# Review of minibinder designs against a Streptomyces DUF1036 protein

The target is a DUF1036 domain-containing protein from Streptomyces.

Target sequence: MVEPFSAILLSGGKALYRYATGTGNKPVTIGNRTGKNLYLALCFTPERTRETWLTVGWLRVDAYATEVYPVPVMRIGSPVYLYARTKGGARQWTGDATKIAVAVPVTGKVRAGDKFVTSEPKGSIPLLQSSSCNARVHMVGALEIKVGVDGGALNLVQRQS

Starting binder sequence: VVVYMKDREFDRLIRQAMEAVERGEAPARRVIRRRFPDAGPEEFEQIARVLLDLVDVIEEMQR

Structure prediction before any mutation:
């Protein structure tokens, strides 16, 4: 049994992401093309009539692995936002598309064994509810993934800075 | 609102809420209230909205 968040996002396996229509759950494929484990936050809106956006994390993608997430998509071309980082945050994959809220332990080290979910308009500083007070909300810039009829994909590669 | 907790606790809460929602939203909200007994009315509504929205996503994925 995989971790509950991973099981939630991967439930029914990759076969459930088949796309007979332009709506519904679509496969979002994230390739980790680095030698480090990466920790992702995905932001999406699961319903056409809601303006609420959900961000879920932390999702680990092992070094050189590829993961497929069945993400609800309101229509073809709808954005899915992604933030990724190394465990301690020394490297981050960010973008200018929008800012999303993530929960980072005060130690600065994220863990796949900790889960967060948020439901807020983008750009707000949400209230943190925690089973311990050892994390803070960070507003981070996110990359946009366009989701087409066959889903969406992004490879995370080592960047020169 | 951001809800943050250990994986095992989160999984248990979501599974209990999913079982309760079959009997209605009120039973599911009671499950959530037990985990957040000290939340004020406005804060509780934000927590419940986030968690019930997630339950809806999970149920759609399981169809």
């Amino acid at each position: 049994m995989v971790e509950p968040f991973s099981a939630i996002l991967l439930s029914g396996g990759k076969a459930l992401y088949r796309y007979a229509t332009g709506t519904g759950n679509k496969p979002v494929t994230i390739g980790n093309r680095t030698g480090k484990n990466l920790y992702l936050a995905l932001c999406f809106t699961p319903e056409r009539t809601r303006e609420t956006w959900l961000t879920v994390g932390w999702l680990r993608v092992d070094a050189y692995a590829t993961e497929v997430y069945p993400v609800p998509v309101m229509r073809i071309g709808s954005p899915v936002y992604l933030y990724a980082r190394t465990k301690g945050g020394a490297r981050q994959w960010t973008g200018d598309a929008t800012k999303i809220a993530v929960a980072v332990p005060v130690t600065g080290k994220v863990r796949a064994g900790d889960k967060f979910v948020t439901s807020e308009p983008k750009g707000s500083i949400p209230l943190l509810q925690s089973s311990s007070c050892n994390a803070r909300v960070h507003m981070v810039g996110a990359l946009e993934i366009k989701v087409g009829v066959d889903g969406g994909a992004l490879n995370l590669v080592q960047r020169q800075s | 609102v951001v809800v943050y907790m250990k994986d095992r606790e989160f999984d248990r809460l979501i599974r209990q809420a999913m079982e309760a929602v079959e009997r209605g939203e009120a039973p599911a909200r009671r499950v959530i209230r037990r985990r957040f007994p000290d939340a004020g009315p406005e804060e509780f509504e934000q927590i419940a909205r986030v968690l019930l929205d997630l339950v809806d996503v999970i149920e759609e994925m399981q169809r």

Every structure and outcome here is a computed prediction, with nothing measured in a lab.

1. With V to W at position 3, Y to D at position 4 and E to Q at position 9, the binder is predicted to form a looser complex than the starting design, which remains the incumbent. Binder Y4, on the N-terminal strand, rests against target A103, F116 and A135, a nonpolar patch that probably suits aspartate poorly. The variant has no reliable pose, so its new contacts are unknown.

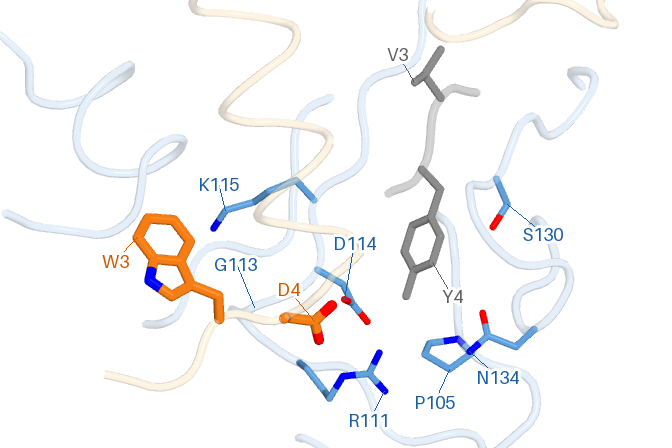
Y to D at position 4 and V to W at position 3, overlaid on the incumbent's pose, with old side chains gray, new ones orange and target residues, including D114, K115 and S130, blue. Here and below, any dashes link polar atoms that lie close in one sampled model; the text goes by what most predictions agree on, which may be fewer bonds.

2. The variant with M to K at position 5 and M to V at position 61 loses predicted affinity and cannot be placed with confidence. In the incumbent, M5 shares a backbone hydrogen bond with target K115, and M61 reaches from the third helix to target L9 and P70. A shorter valine may miss these nonpolar partners.

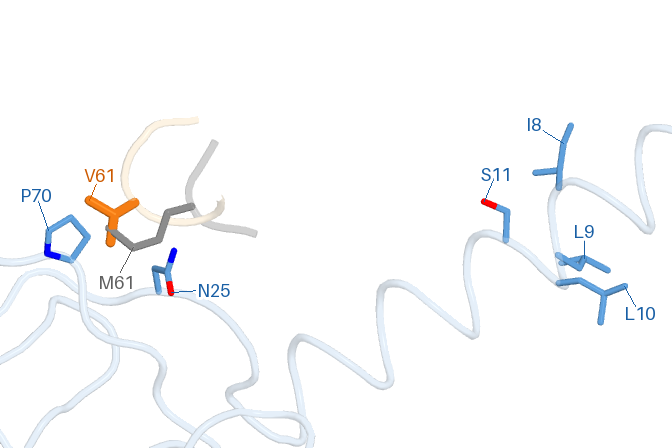
M to V at position 61, near target L9, N25 and P70.

3. For Y to R at position 4 with E to I at position 60, the affinity prediction is a decline from the incumbent. Binder E60 only grazes target N25, whereas Y4 is deeply engaged, so a charge replacing the ring is a plausible cause. With no dependable pose, either swap could be responsible.

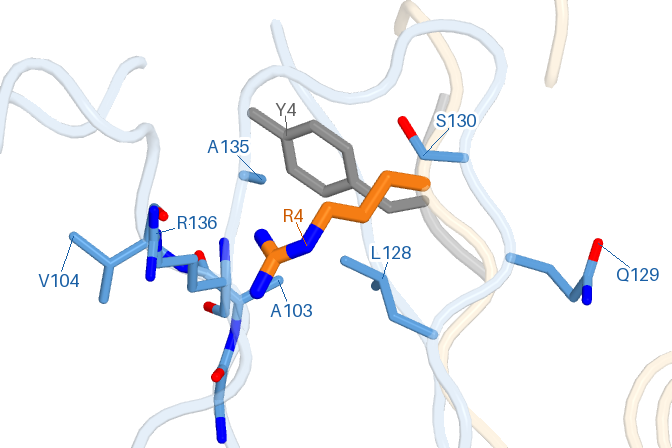
Y to R at position 4, overlaid on the incumbent's pose near target A103, S130 and A135.

4. Swapping V to I at position 3, K to M at position 6 and F to N at position 36 is expected to leave the binder less able to bind. Binder V3 pairs its backbone with target V117, and binder F36 brushes target Q129. Removing binder K6 from beside the like-charged target R111 looks helpful, so the old contacts do not explain the loss, and the new ones are uncertain.

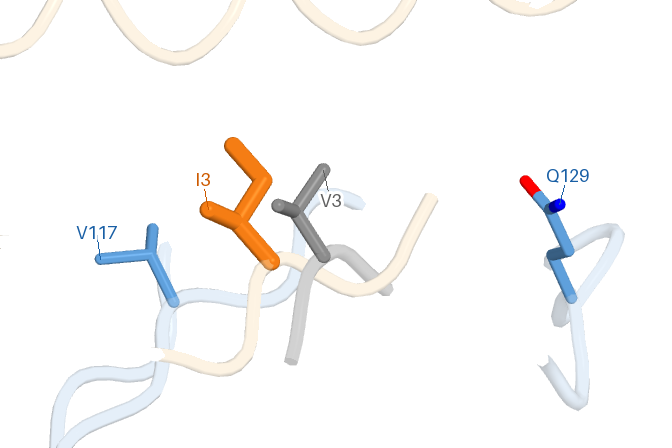
V to I at position 3, near target V117 and Q129.

5. With R to M at position 35 and E to Q at position 43, the modelled complex is about as tight as the incumbent's. Binder position 35 still skims target S131. Binder Q43 stays against target Q129 but loses the glutamate's hydrogen bond, and binder D11 leaves target P4. Neither lost contact appears essential, and the swaps are not kept.

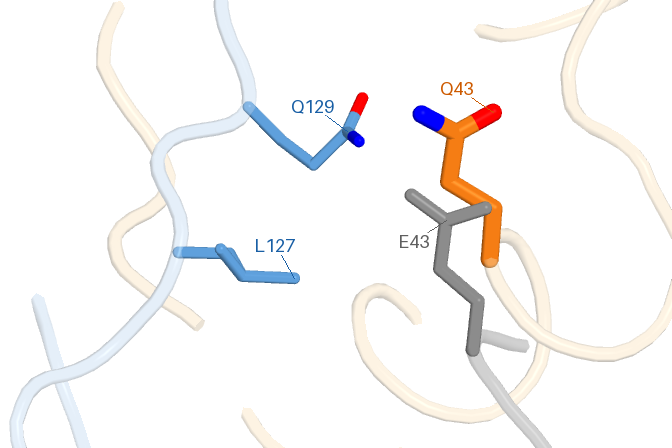
E to Q at position 43, near target L127 and Q129.

6. The variant with K to D at position 6 and E to I at position 60 loses predicted affinity and has no settled pose. Aspartate might attract target R111, and binder E60 makes little contact, so the incumbent's interface offers no clear explanation.

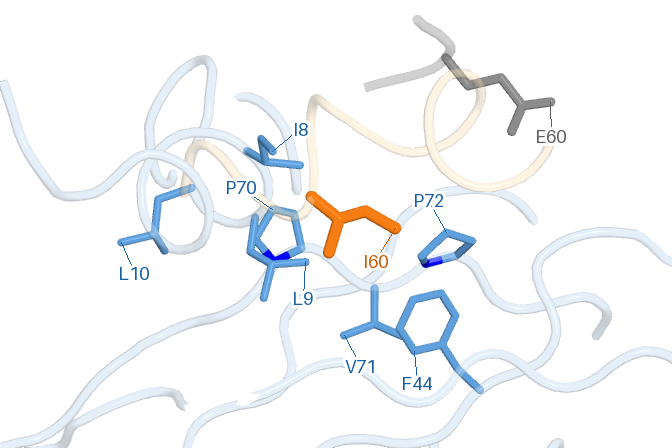
E to I at position 60, overlaid on the incumbent's pose near target L9, F44 and P70.

7. For V to A at position 57 with R to Q at position 63, the affinity prediction is an improvement, and this design becomes the incumbent. Binder V57 meets target P46, L54 and P72, while alanine keeps only P46. Binder Q63 lightly contacts target R48, where the arginine has no steady partner. Elsewhere, binder V50 leaves target S119, but binder L54 gains target F5, binder E59 forms a salt bridge with target R48, and binder E60 hydrogen-bonds to the backbone of target E47. The smaller side chain may let the third helix settle differently, though neither swap is tested alone.

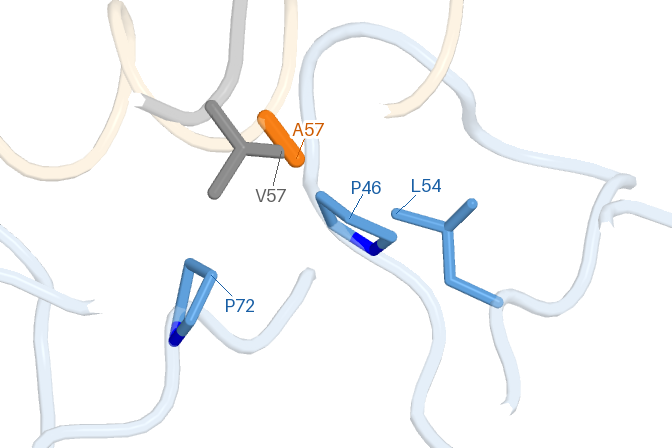
V to A at position 57, near target P46, L54 and P72.

8. Swapping V to H at position 2, Y to L at position 4 and K to H at position 6 is expected to leave the binder far less able to bind. No trustworthy pose emerges. Binder V2 lies against target F116, T118 and V137, where polar histidine probably fits poorly, and leucine at position 4 keeps the hydrophobicity but gives up the broad, flat ring.

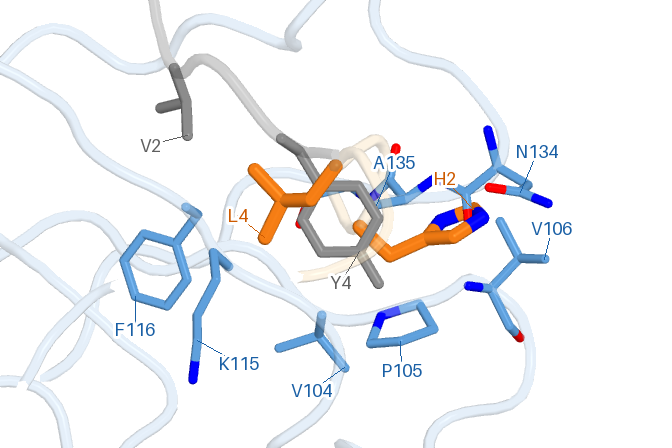
Y to L at position 4 and V to H at position 2, overlaid on the incumbent's pose near target P105, F116 and A135.

9. With M to P at position 5 and D to N at position 53, the predicted complex is far looser, and its geometry is uncertain. Binder D53 contacts target T49, while binder M5 pairs its backbone with target K115. Proline lacks an amide hydrogen and restricts the backbone, so it plausibly disrupts the strand pairing.

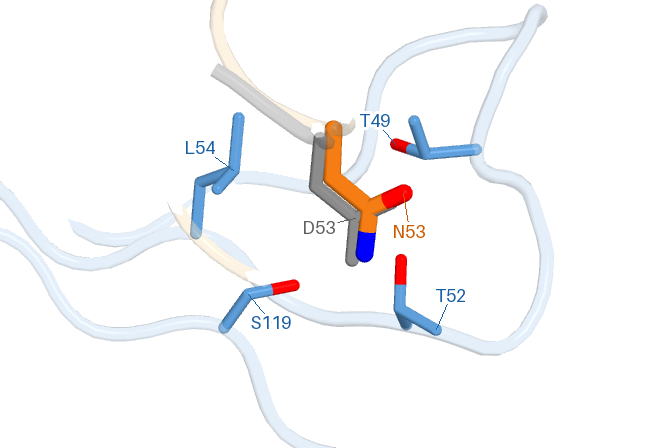
D to N at position 53, overlaid on the incumbent's pose near target T49, T52 and L54.

10. The variant with R to Q at position 15 and Q to L at position 63 loses predicted affinity. Binder position 15 has no consistent target contact before or after, and L63 adds only a glancing contact with target T23 to the one with target R48. These small changes do not account for the decline.

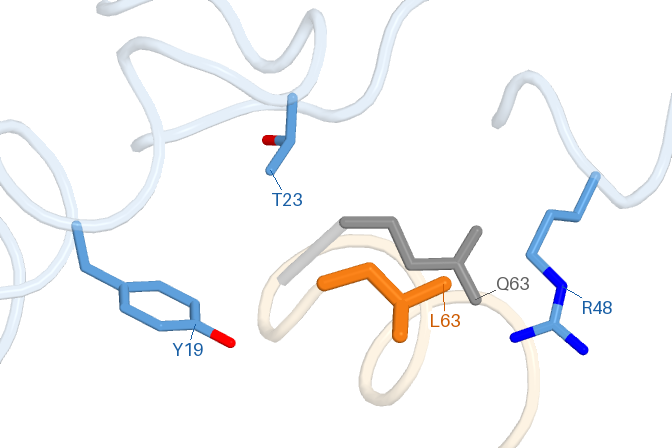
Q to L at position 63, near target Y19, T23 and R48.

11. For V to I at position 2, D to A at position 53 and E to M at position 59, the affinity prediction is an improvement, making this the incumbent. Binder I2 keeps target F116 and T118, trades target V137 for V102, A103, P126 and L128, and forms backbone hydrogen bonds with target L127 and Q129. Its extra carbon may fill this nonpolar site better, although the credit cannot be separated. Binder position 53 shifts from target T49 to target L54, binder Y4 gains target C133, and binder R35 hydrogen-bonds to target S131. The gain comes despite binder positions 59 and 60 losing their polar bonds to target E47 and R48.

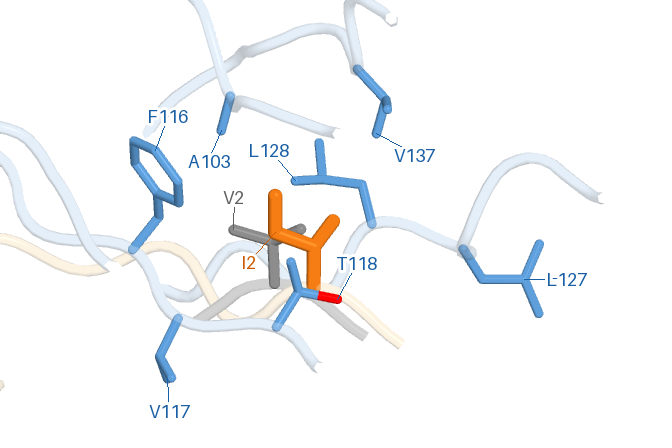
V to I at position 2, near target A103, F116, T118 and L128.

12. Swapping E to K at position 9, E to D at position 19 and L to D at position 51 is expected to leave the binder far less able to bind. In the incumbent, E9 hydrogen-bonds to target S131, E19 has no steady partner, and L51 just reaches target V117. A charge at position 51 might disturb the binder's own fold, but there is no reliable pose to confirm this.

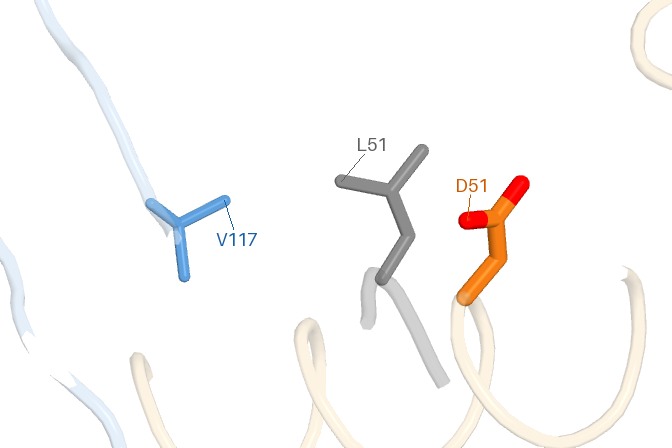
L to D at position 51, overlaid on the incumbent's pose near target V117.

13. With R to K at position 35 and A to Y at position 57, the modelled complex is looser than the incumbent's. Binder Y57 exchanges target P46 for F44, L54 and P72, and hydrogen-bonds to the backbone of target P70. However, binder positions 35 and 4 lose their hydrogen bonds to target S131, and binder A53 and E60 leave target L54 and P72. The bulky ring may win its contacts by displacing its neighbours, though the lysine could also be at fault.

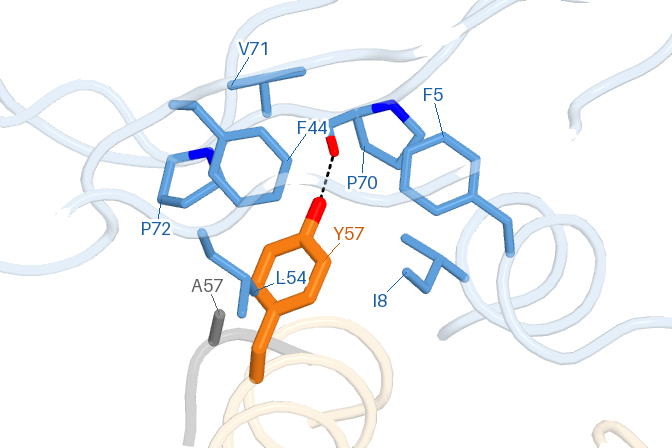
A to Y at position 57, near target F44, L54, P70 and P72.

14. The variant with Y to F at position 4 and F to L at position 10 gains predicted affinity and becomes the incumbent. Binder F4 gives up the hydrogen bond to target D114, keeps the tyrosine's other contacts and adds target P105, K115 and S132. This suggests that the ring matters more than the hydroxyl. Binder L10 retains target F5 and K115 but loses target V117. Binder I58 also gains target I8, while binder A53 leaves target L54. Either swap could supply the benefit.

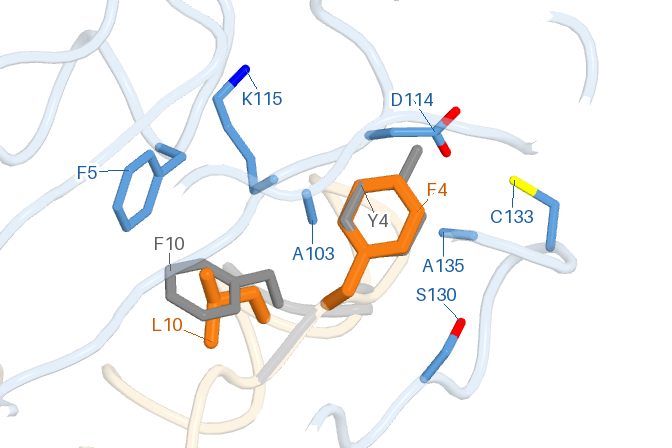
Y to F at position 4 and F to L at position 10, near target F5, A103, D114 and K115.

15. For M to N at position 5, E to D at position 60 and Q to L at position 62, the affinity prediction is a steep decline, with no dependable pose. Binder M5 pairs with target K115, binder E60 leans on target P72, and binder Q62 skims target S11 to G13. Asparagine is a poor strand former and aspartate a poor helix former, so both may unsettle the binder's backbone.

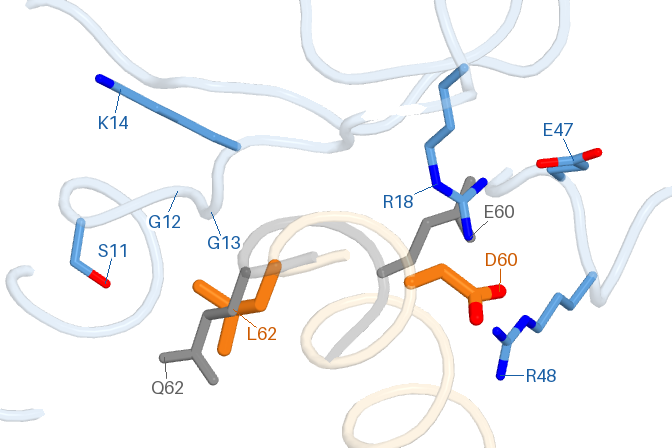
Q to L at position 62 and E to D at position 60, overlaid on the incumbent's pose near target S11, G13, E47 and R48.

16. Swapping L to H at position 54, E to I at position 60 and Q to M at position 62 is expected to leave the binder far less able to bind. Its placement is unresolved. Binder L54 sits against target F5 and V117, greasy partners that probably disfavor histidine. Isoleucine at position 60 also accompanies the declines in designs 3 and 6, but never appears alone.

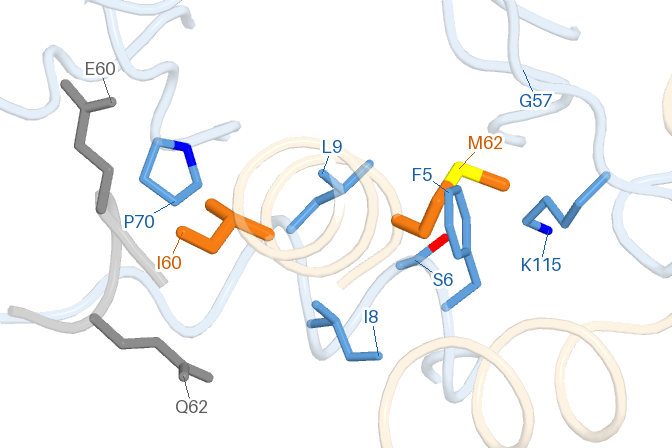
E to I at position 60 and Q to M at position 62, overlaid on the incumbent's pose near target F5, I8, L9 and P70.

17. With V to Y at position 1 and F to D at position 4, the predicted complex is far looser and poorly defined. Binder V1 engages target T118 and E120 through backbone hydrogen bonds, which tyrosine could in principle retain. Aspartate is the likelier cause, since it removes the ring and would bring a negative charge near target D114.

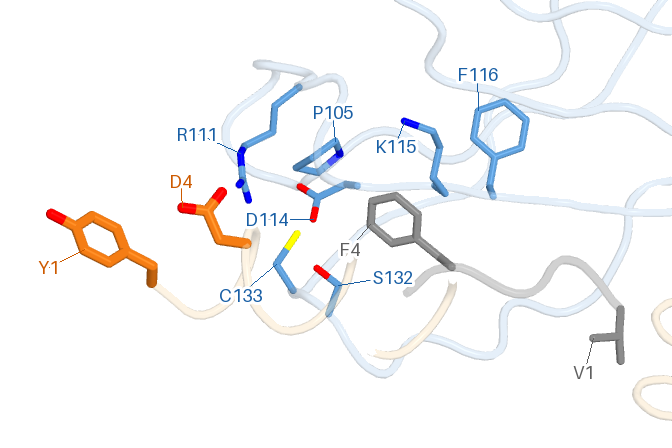
F to D at position 4 and V to Y at position 1, overlaid on the incumbent's pose near target P105, D114 and F116.

18. The variant with F to M at position 4 and Q to L at position 62 loses a great deal of predicted affinity and cannot be reliably positioned. Flexible methionine may be unable to replace a rigid ring among target A103, P105 and F116. Binder position 62 is peripheral, but leucine there also features in design 15 and may contribute.

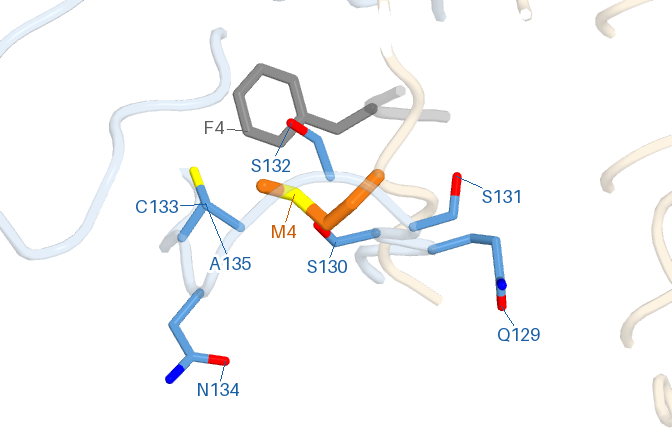
F to M at position 4, overlaid on the incumbent's pose near target S130, C133 and A135.

19. For I to Q at position 47 with Q to Y at position 63, the affinity prediction is a sharp drop, and the new contacts are unknown. Binder I47 rests on target Q129, while binder Q63 only brushes target G13 to A15. Polar glutamine at position 47 may weaken packing against the target or within the binder.

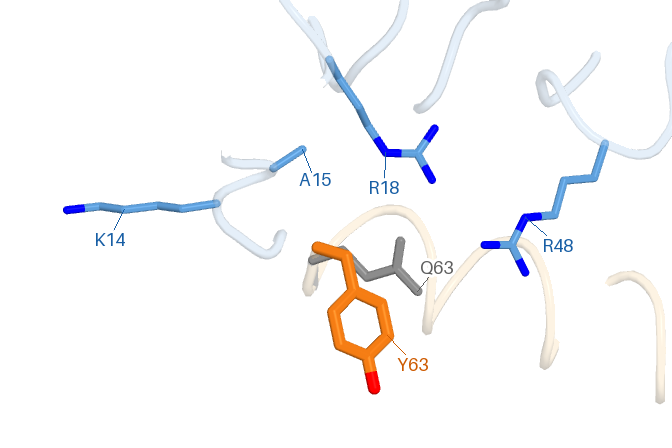
Q to Y at position 63, overlaid on the incumbent's pose near target K14, A15, R18 and R48.

Design 14 is the best overall, with a confidently modelled interface and far better predicted binding than the start. It carries the swaps of designs 7, 11 and 14, which give the binder I2, F4, L10, A53, A57, M59 and Q63.

Final binder sequence: VIVFMKDRELDRLIRQAMEAVERGEAPARRVIRRRFPDAGPEEFEQIARVLLALVDAIMEMQQ

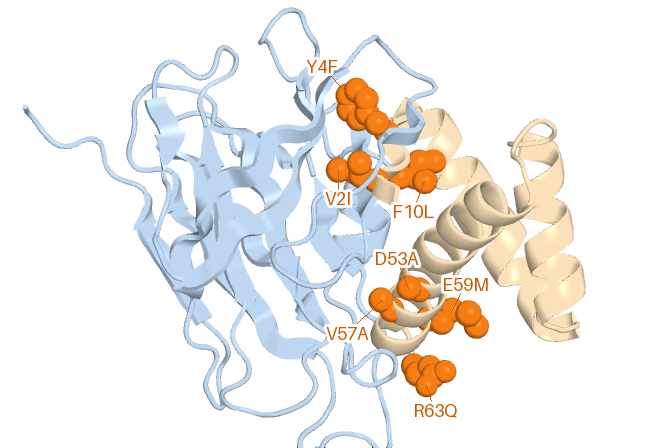
The whole final complex, with the target pale blue, the binder pale orange and side chains that differ from the start as orange spheres.

The predictions favor a binder whose positions 1 to 5 form a strand, hydrogen-bonded through its backbone to target K115 and V117 on one side and target L127, Q129 and S131 on the other. Around target A103 and F116, they favor a branched hydrophobic side chain at binder position 2 and an aromatic ring at position 4, with isoleucine and phenylalanine in the best design.

The binder's helices add mostly nonpolar support: L10 and L54 on target F5, I47 on target Q129, V50 on target V117, I58 on target I8, and M61 on target L9 and P70. Binder D7 contributes a salt bridge to target K115. A small side chain appears to suit binder position 57, while the polar bonds from positions 43 and 59 seem dispensable.

The predictions disfavor designs that remove the ring at binder position 4, replace M5 with proline or a polar residue, put polar groups at positions 2, 47, 51 or 54, add bulk at position 57, or replace E60. Every design combines swaps, so each of these preferences remains an inference.